Side-chain substitutions in a nanobody directed at ribonuclease VapC

The target was ribonuclease VapC from Clostridia.

Target sequence: MKKYVFDSYALLVYLQNEQGADLVEAMIEEAQNETAQILISAVNLGEVAYIIERAAGTKKLNEAMALLETLPIEVVNVNKEFALKAAKYKAKNPIAYADCFTLALGVQTGSQIVTGDPEFHKAADQASIIWLPEKIKAN

Starting nanobody, numbered sequentially along the chain: QVQLQESGGGLVQAGGSLRLSCAASGSTSNINLMGWYRQAPGKQRELVAVISSLITYLADSVKGRFTISRDNAKNTVYLQMDSLRPEDTAVYYCNAESNLVTAEEYWGQGTQVTVSS

The two are predicted to dock like this:
Amino acid sequence: MKKYVFDSYALLVYLQNEQGADLVEAMIEEAQNETAQILISAVNLGEVAYIIERAAGTKKLNEAMALLETLPIEVVNVNKEFALKAAKYKAKNPIAYADCFTLALGVQTGSQIVTGDPEFHKAADQASIIWLPEKIKAN
Amino acid sequence: QVQLQESGGGLVQAGGSLRLSCAASGSTSNINLMGWYRQAPGKQRELVAVISSLITYLADSVKGRFTISRDNAKNTVYLQMDSLRPEDTAVYYCNAESNLVTAEEYWGQGTQVTVSS
Repeated sequence: MKKYVFDSYALLVYLQNEQGADLVEAMIEEAQNETAQILISAVNLGEVAYIIERAAGTKKLNEAMALLETLPIEVVNVNKEFALKAAKYKAKNPIAYADCFTLALGVQTGSQIVTGDPEFHKAADQASIIWLPEKIKAN
Repeated sequence: QVQLQESGGGLVQAGGSLRLSCAASGSTSNINLMGWYRQAPGKQRELVAVISSLITYLADSVKGRFTISRDNAKNTVYLQMDSLRPEDTAVYYCNAESNLVTAEEYWGQGTQVTVSS
């Protein structure tokens, strides 16, 4: 069974139908068919939540969260042990703390990390990564 | 441009049934999510049901009584409303979006559903 860990970037790409959304959708369909498992840390879900609320308001956040609950995406709660593992990655890598939860979860569970955040290049030798298409900046 | 055409509203007695339809036309290729909202007098518009390639959702207040379905060949979604109650009285609006939280969304004009006791 394939194992994926989504970071906040990957989940937002699907939710907002951004470039790469079809790849994320295919992974969710695999999980619906029970041929894959999808994990996200509670910290990264919280990051998705505040981004949605800032951009679209609380009502849209609540609707999006209700719709997300119909999907086979497992939210992994953060206890002391998990937070300290993420902190070890933060101390050694110049990446955001939220990304360290994704990294720690991916390594700990032997999962492929799904992201398009170029920050993960800084830790690419520590984890298996499936890259979503990056947006090409204009000029 | 996407145009949404709703139909099937009307007056019905409590316990009765109605079937709402919403046909999408125009540039529909980027529309993955369609659904129904409702707005009762003096209340805010609320989500009732959603259907997409991956999602079928019904609000708790209508579970077991309403069913949402989709005919992709006709670009049409249906809301089957059974066991109707007076509190279901509202204007029902069709909505279409690229996905759950996107800037590209479209609304129908609304269709009145009135449930008498």

All structures and outcomes below were computed, and however plausible, remain unverified by experiment.

Trial 1. N99Y altered a CDR3 asparagine that lay against target Y14 and hydrogen-bonded to its backbone. The variant was predicted to bind far worse than the starting design, which remained the reference. It could not be placed reliably on the target, so its contacts were unknown. The aromatic ring may have been too large for this position.

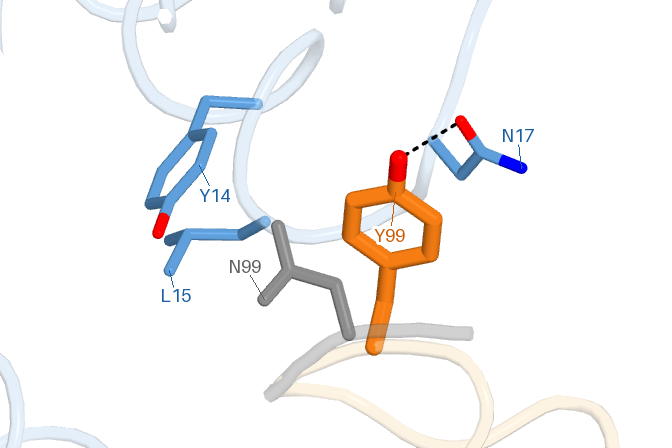
N99Y beside target Y14, L15 and N17, with the old side chain gray, the new one orange and target residues blue. Here and below, any dashes link polar atoms that lie close in one sampled model; only those that persist from model to model count as bonds in the text.

Trial 2. T56I+S98R+V101T changed T56 in CDR2, which grazed target T70, and two CDR3 residues: S98 rested on target N17, while V101 met target I52 and shared a backbone hydrogen bond with L15. Compared with the reference, the set produced looser predicted binding and was dropped. R98 made a backbone hydrogen bond to N17, but T101 lost the bond to L15, and binder N99 left target Y14. A loosened CDR3 was a plausible cause, though no single substitution could be blamed.

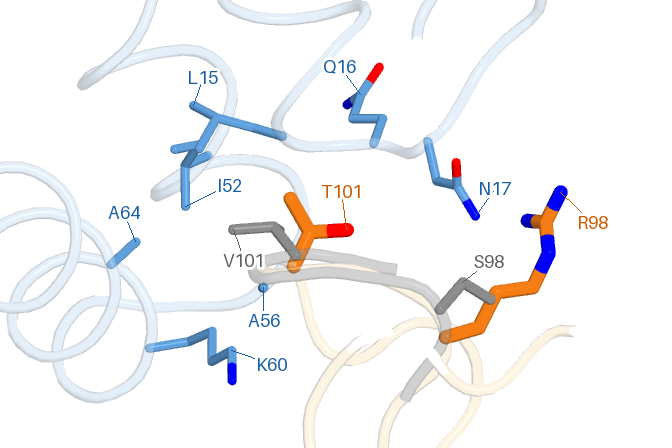
V101T and S98R with target L15, Q16, N17 and I52.

Trial 3. V50F+L54I+L100D replaced three hydrophobic contacts. In CDR2, V50 touched target L67, and L54 lay among target Y14, E25, I28, E29 and Q32; in CDR3, L100 touched target L15 and L67. Checked in silico, the set looked like a large downgrade and was discarded. No dependable binding geometry emerged. Burying an aspartate between leucines would be costly, although the other substitutions may have contributed.

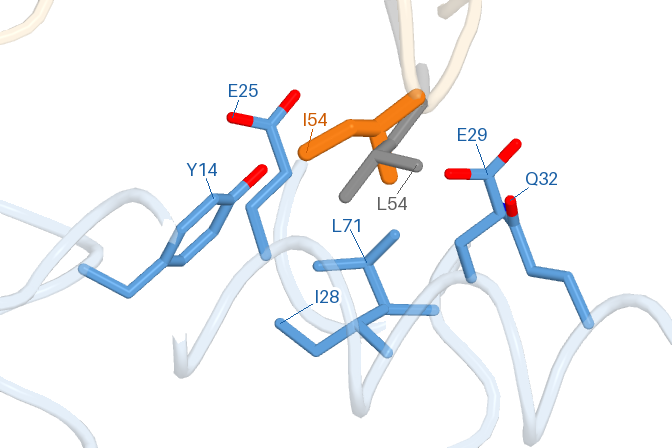
L54I, overlaid on the earlier design's pose, with target Y14, E25, I28, E29 and Q32.

Trial 4. L100I exchanged the leucine that touched target L15 and L67 and made backbone-mediated hydrogen bonds with L15 and K60. The variant was predicted to bind better and became the reference. Isoleucine preserved these interactions and also reached target A64. Branching closer to the backbone probably fitted this hydrophobic patch more snugly.

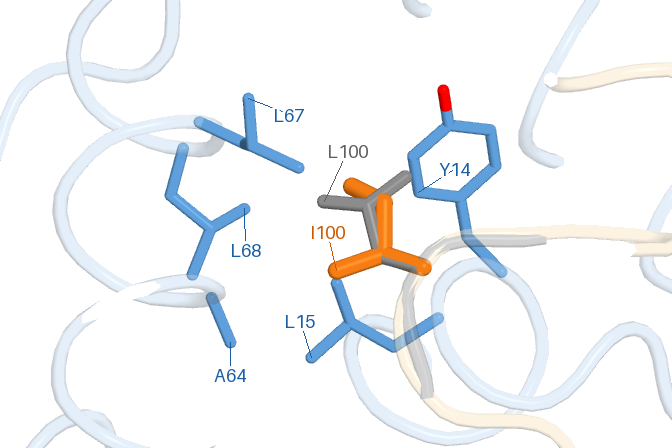
L100I among target Y14, L15, A64 and L67.

Trial 5. N32K lengthened a CDR1 residue that only brushed target E25. Relative to the reference, it gave about equivalent predicted binding and was not retained. The lysine hydrogen-bonded to target N17 and formed salt bridges with D22 and E25. The cost of desolvating the charges and ordering a flexible side chain may have offset these gains.

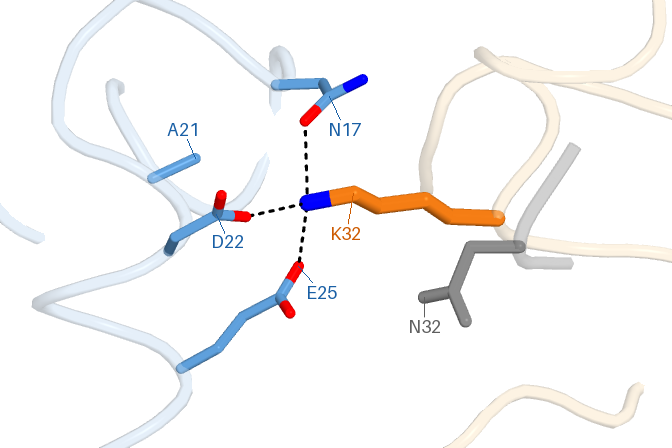
N32K near target N17, D22 and E25.

Trial 6. S53K+N99A+T102S removed a CDR2 serine hydrogen-bonded to target E25, the CDR3 asparagine at target Y14, and a CDR3 threonine resting on target Q16. In the model the combination was an upgrade, and it became the reference. K53 paired with target E25 and E29, A99 settled against Q16 and N17, and S102 had no lasting contact. Binder I100 gained target Y14 but lost its bond to K60. Either charge pairing or a better-seated CDR3 could have explained the gain.

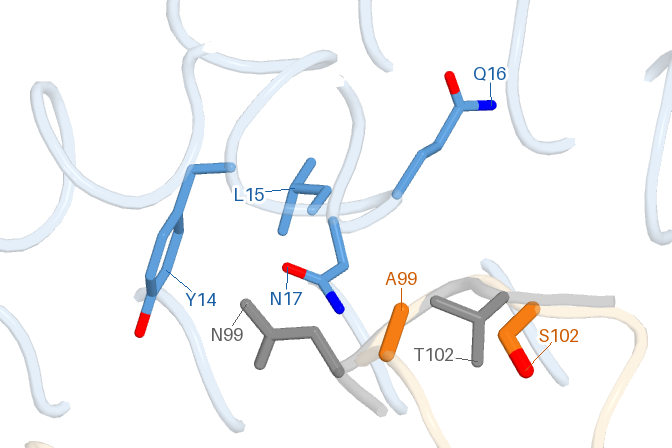
N99A and T102S beside target Y14, L15, Q16 and N17.

Trial 7. N32K+E97A+S98P changed N32, now grazing target N17, and two CDR3 residues: E97, salt-bridged to target K60, and S98, whose backbone bonded to N17. The variant was predicted to bind better and was adopted as the reference. K32 lay against N17 and paired with target D22. A97 made no steady contact, but binder E105 took over the bridge to K60. P98 kept the backbone bond and may have stiffened the loop. Since N32K alone had been neutral, the gain probably depended on the accompanying substitutions or the altered background.

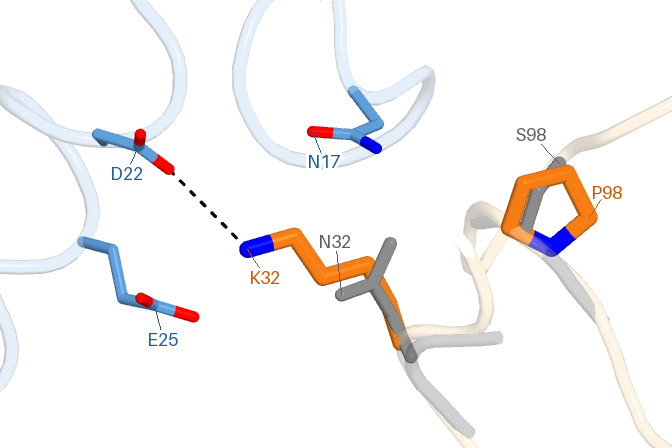
N32K and S98P with target N17, D22 and E25.

Trial 8. E105Q neutralized the CDR3 glutamate paired with target K60. Against the reference, it yielded much the same computed binding, and E105 was kept. Glutamine made only glancing contact with K60, suggesting that the salt bridge contributed little net energy.

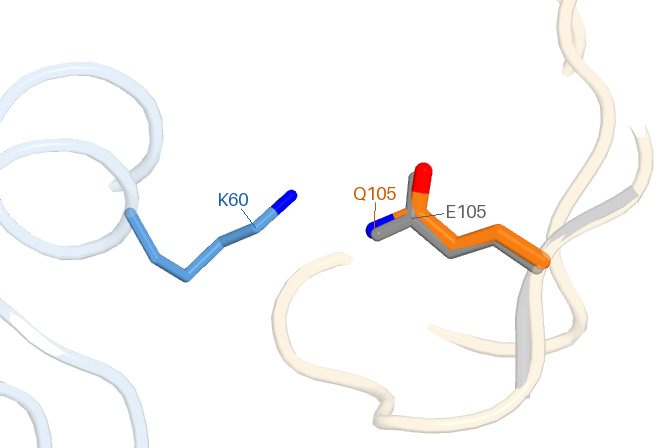
E105Q near target K60.

Trial 9. L33M+L54F+E105F replaced L33 in CDR1, which had no steady contact, L54, which lay against target E25, I28, E29 and Q32, and E105, the partner of target K60. The calculation indicated a downgrade, and the reference stood. M33 grazed target L67, F54 added Y14, and F105 leaned on K60. However, binder I100 lost target A64, K53 lost its bridge to E25, and K32 switched from D22 to E25. The added bulk may have unsettled neighboring contacts.

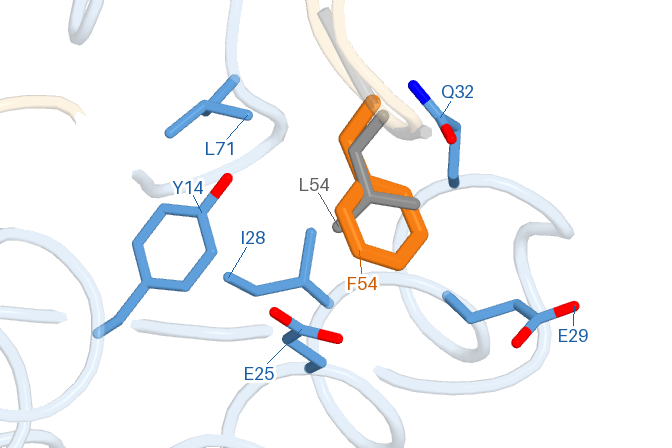
L54F among target Y14, E25, I28, E29 and Q32.

Trial 10. I100R put a charge in place of the isoleucine contacting target Y14, L15, A64 and L67. The variant was predicted to bind worse and was set aside. Arginine hydrogen-bonded to the Y14 backbone and bridged to target E25, but gave up A64 and L67, while binder K32 lost its bridge to D22. The new polar interactions apparently did not repay the lost hydrophobic fit.

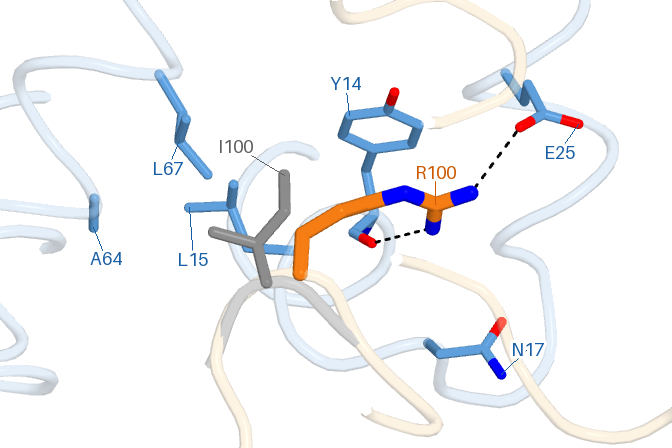
I100R with target Y14, L15, E25, A64 and L67.

Trial 11. K32N+T56I+I100F changed the lysine at target N17 and D22, the threonine skimming target T70, and the same hydrophobic anchor in CDR3. Compared with the reference, the set produced looser predicted binding and was not kept. N32 retained only a faint contact with N17, and I56 still just skimmed T70. F100 kept L67 and the backbone bond to L15, but no longer nestled against Y14, L15 or A64. Poorer ring fit, the lost salt bridge, or both were likely responsible.

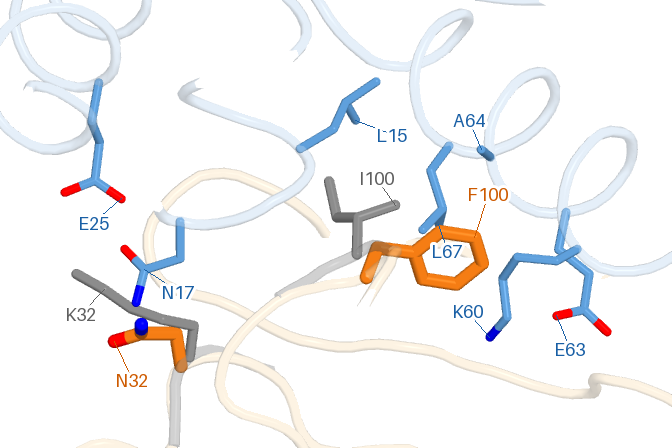
I100F and K32N with target L15, N17, E25, A64 and L67.

Trial 12. L54T shortened the CDR2 leucine that lay along target E25, I28, E29 and Q32. In silico it came out about even, so leucine stayed. Threonine kept the first three contacts and the backbone hydrogen bond to Q32, and added a hydrogen bond to target Y14. This partly polar site seemed to accept a hydrogen bond in exchange for some hydrophobic surface.

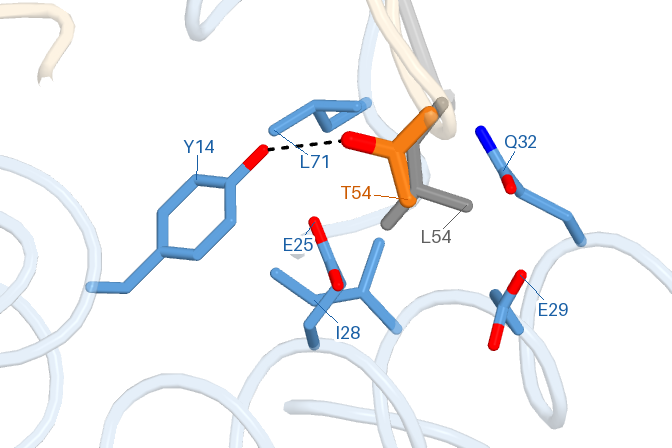
L54T among target Y14, E25, I28, E29 and Q32.

Trial 13. L54K+Y57V+I100F altered L54 and I100 together with Y57, a CDR2 tyrosine covering target A66, L67 and T70. The variant was predicted to bind far worse and was discarded. K54 lost target I28 and Q32, V57 lost A66, and F100 missed A64. The nanobody shifted, breaking the hydrogen bonds from framework Y37 to target E63 and from framework R45 to target K59, and leaving the positive charges of R45 and K59 close together. Disturbing several anchors at once probably unseated it.

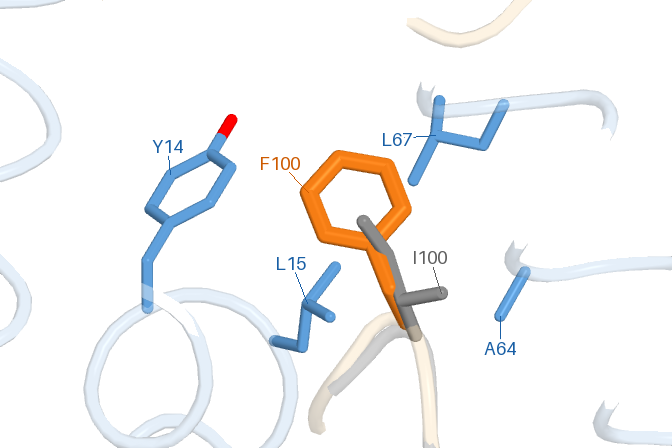
I100F with target Y14, L15, A64 and L67.

Trial 14. Y57I+V101T+E105Y replaced the tyrosine over target A66, L67 and T70, the valine at target I52, and the glutamate at target K60. Relative to the reference, the set gave much looser predicted binding and was dropped. I57 lost A66, T101 left I52 for L15 and A64, and Y105 hydrogen-bonded to K60. The framework bonds to target E63 and K59 again disappeared. This echo of trial 13 suggested that the Y57 ring helped to seat the framework, although it was never replaced alone.

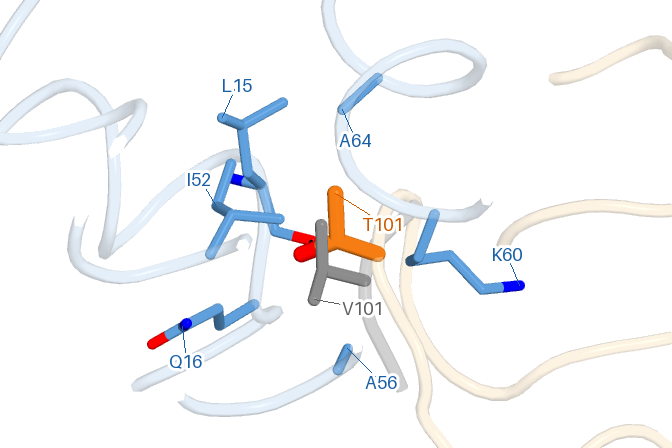
V101T with target L15, I52, K60 and A64.

Trial 15. V50L+K53N+A99Q changed the valine at target L67, the lysine bridging target E25 and E29, and the alanine against target Q16 and N17. The model pointed to a downgrade, and the reference was unchanged. L50 still touched L67, whereas N53 had no stable partner. Q99 contacted target Y14, L15 and N17, while binder P98 lost its bond to N17 and I100 lost Y14. Crowding at position 99 would agree with trial 1, but was not isolated here.

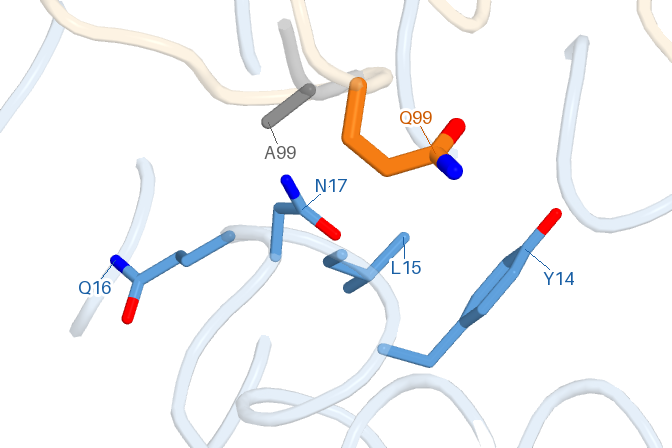
A99Q beside target Y14, L15, Q16 and N17.

Trial 16. K53S removed only the lysine paired with target E25 and E29. The variant was predicted to bind about as well, and K53 was retained. Serine scarcely reached E25, but binder K32 formed a bridge to it, perhaps compensating. The K53 salt bridges therefore seemed dispensable in this background, making their loss an unlikely sole cause of the previous result.

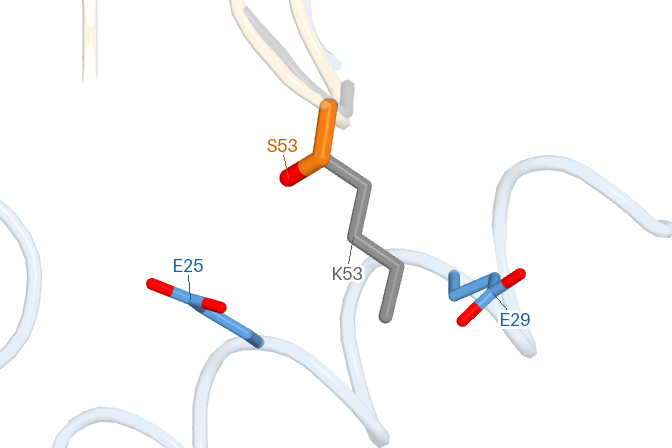
K53S near target E25 and E29.

The best design was the reference from trial 7, carrying N32K+S53K+E97A+S98P+N99A+L100I+T102S. It was predicted to bind far better than the starting nanobody, with a confidently modelled interface.

Final sequence: QVQLQESGGGLVQAGGSLRLSCAASGSTSNIKLMGWYRQAPGKQRELVAVISKLITYLADSVKGRFTISRDNAKNTVYLQMDSLRPEDTAVYYCNAAPAIVSAEEYWGQGTQVTVSS

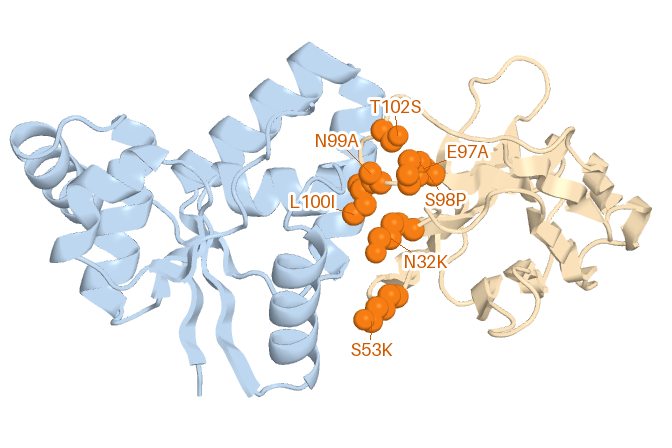
The final complex, with the target pale blue, the binder pale orange and side chains differing from the start shown as orange spheres.

The predictions favored a closely fitted CDR3. Binder position 100 was best served by isoleucine against target Y14, L15, A64 and L67; arginine was worse, as were combinations containing aspartate or phenylalanine. The best design kept V101 against target I52, backbone bonds from positions 100 and 101 to target L15, and the compact P98 and A99 beside target N17. Tyrosine at 99 was strongly disfavored, and both sets containing threonine at 101 fared poorly.

In CDR2, the predictions favored keeping V50, I55 and the aromatic Y57 around target L67, with either leucine or threonine at 54. Variants that lost the bonds from framework Y37 and R45 to target E63 and K59 were among the poorest. Lysines at binder positions 32 and 53 complemented target D22, E25 and E29, and E105 complemented target K60, but changing any one of these charges alone made little predicted difference. The model chiefly favored hydrophobic fit and intact backbone bonds, and argued against trading them for extra bulk or charge.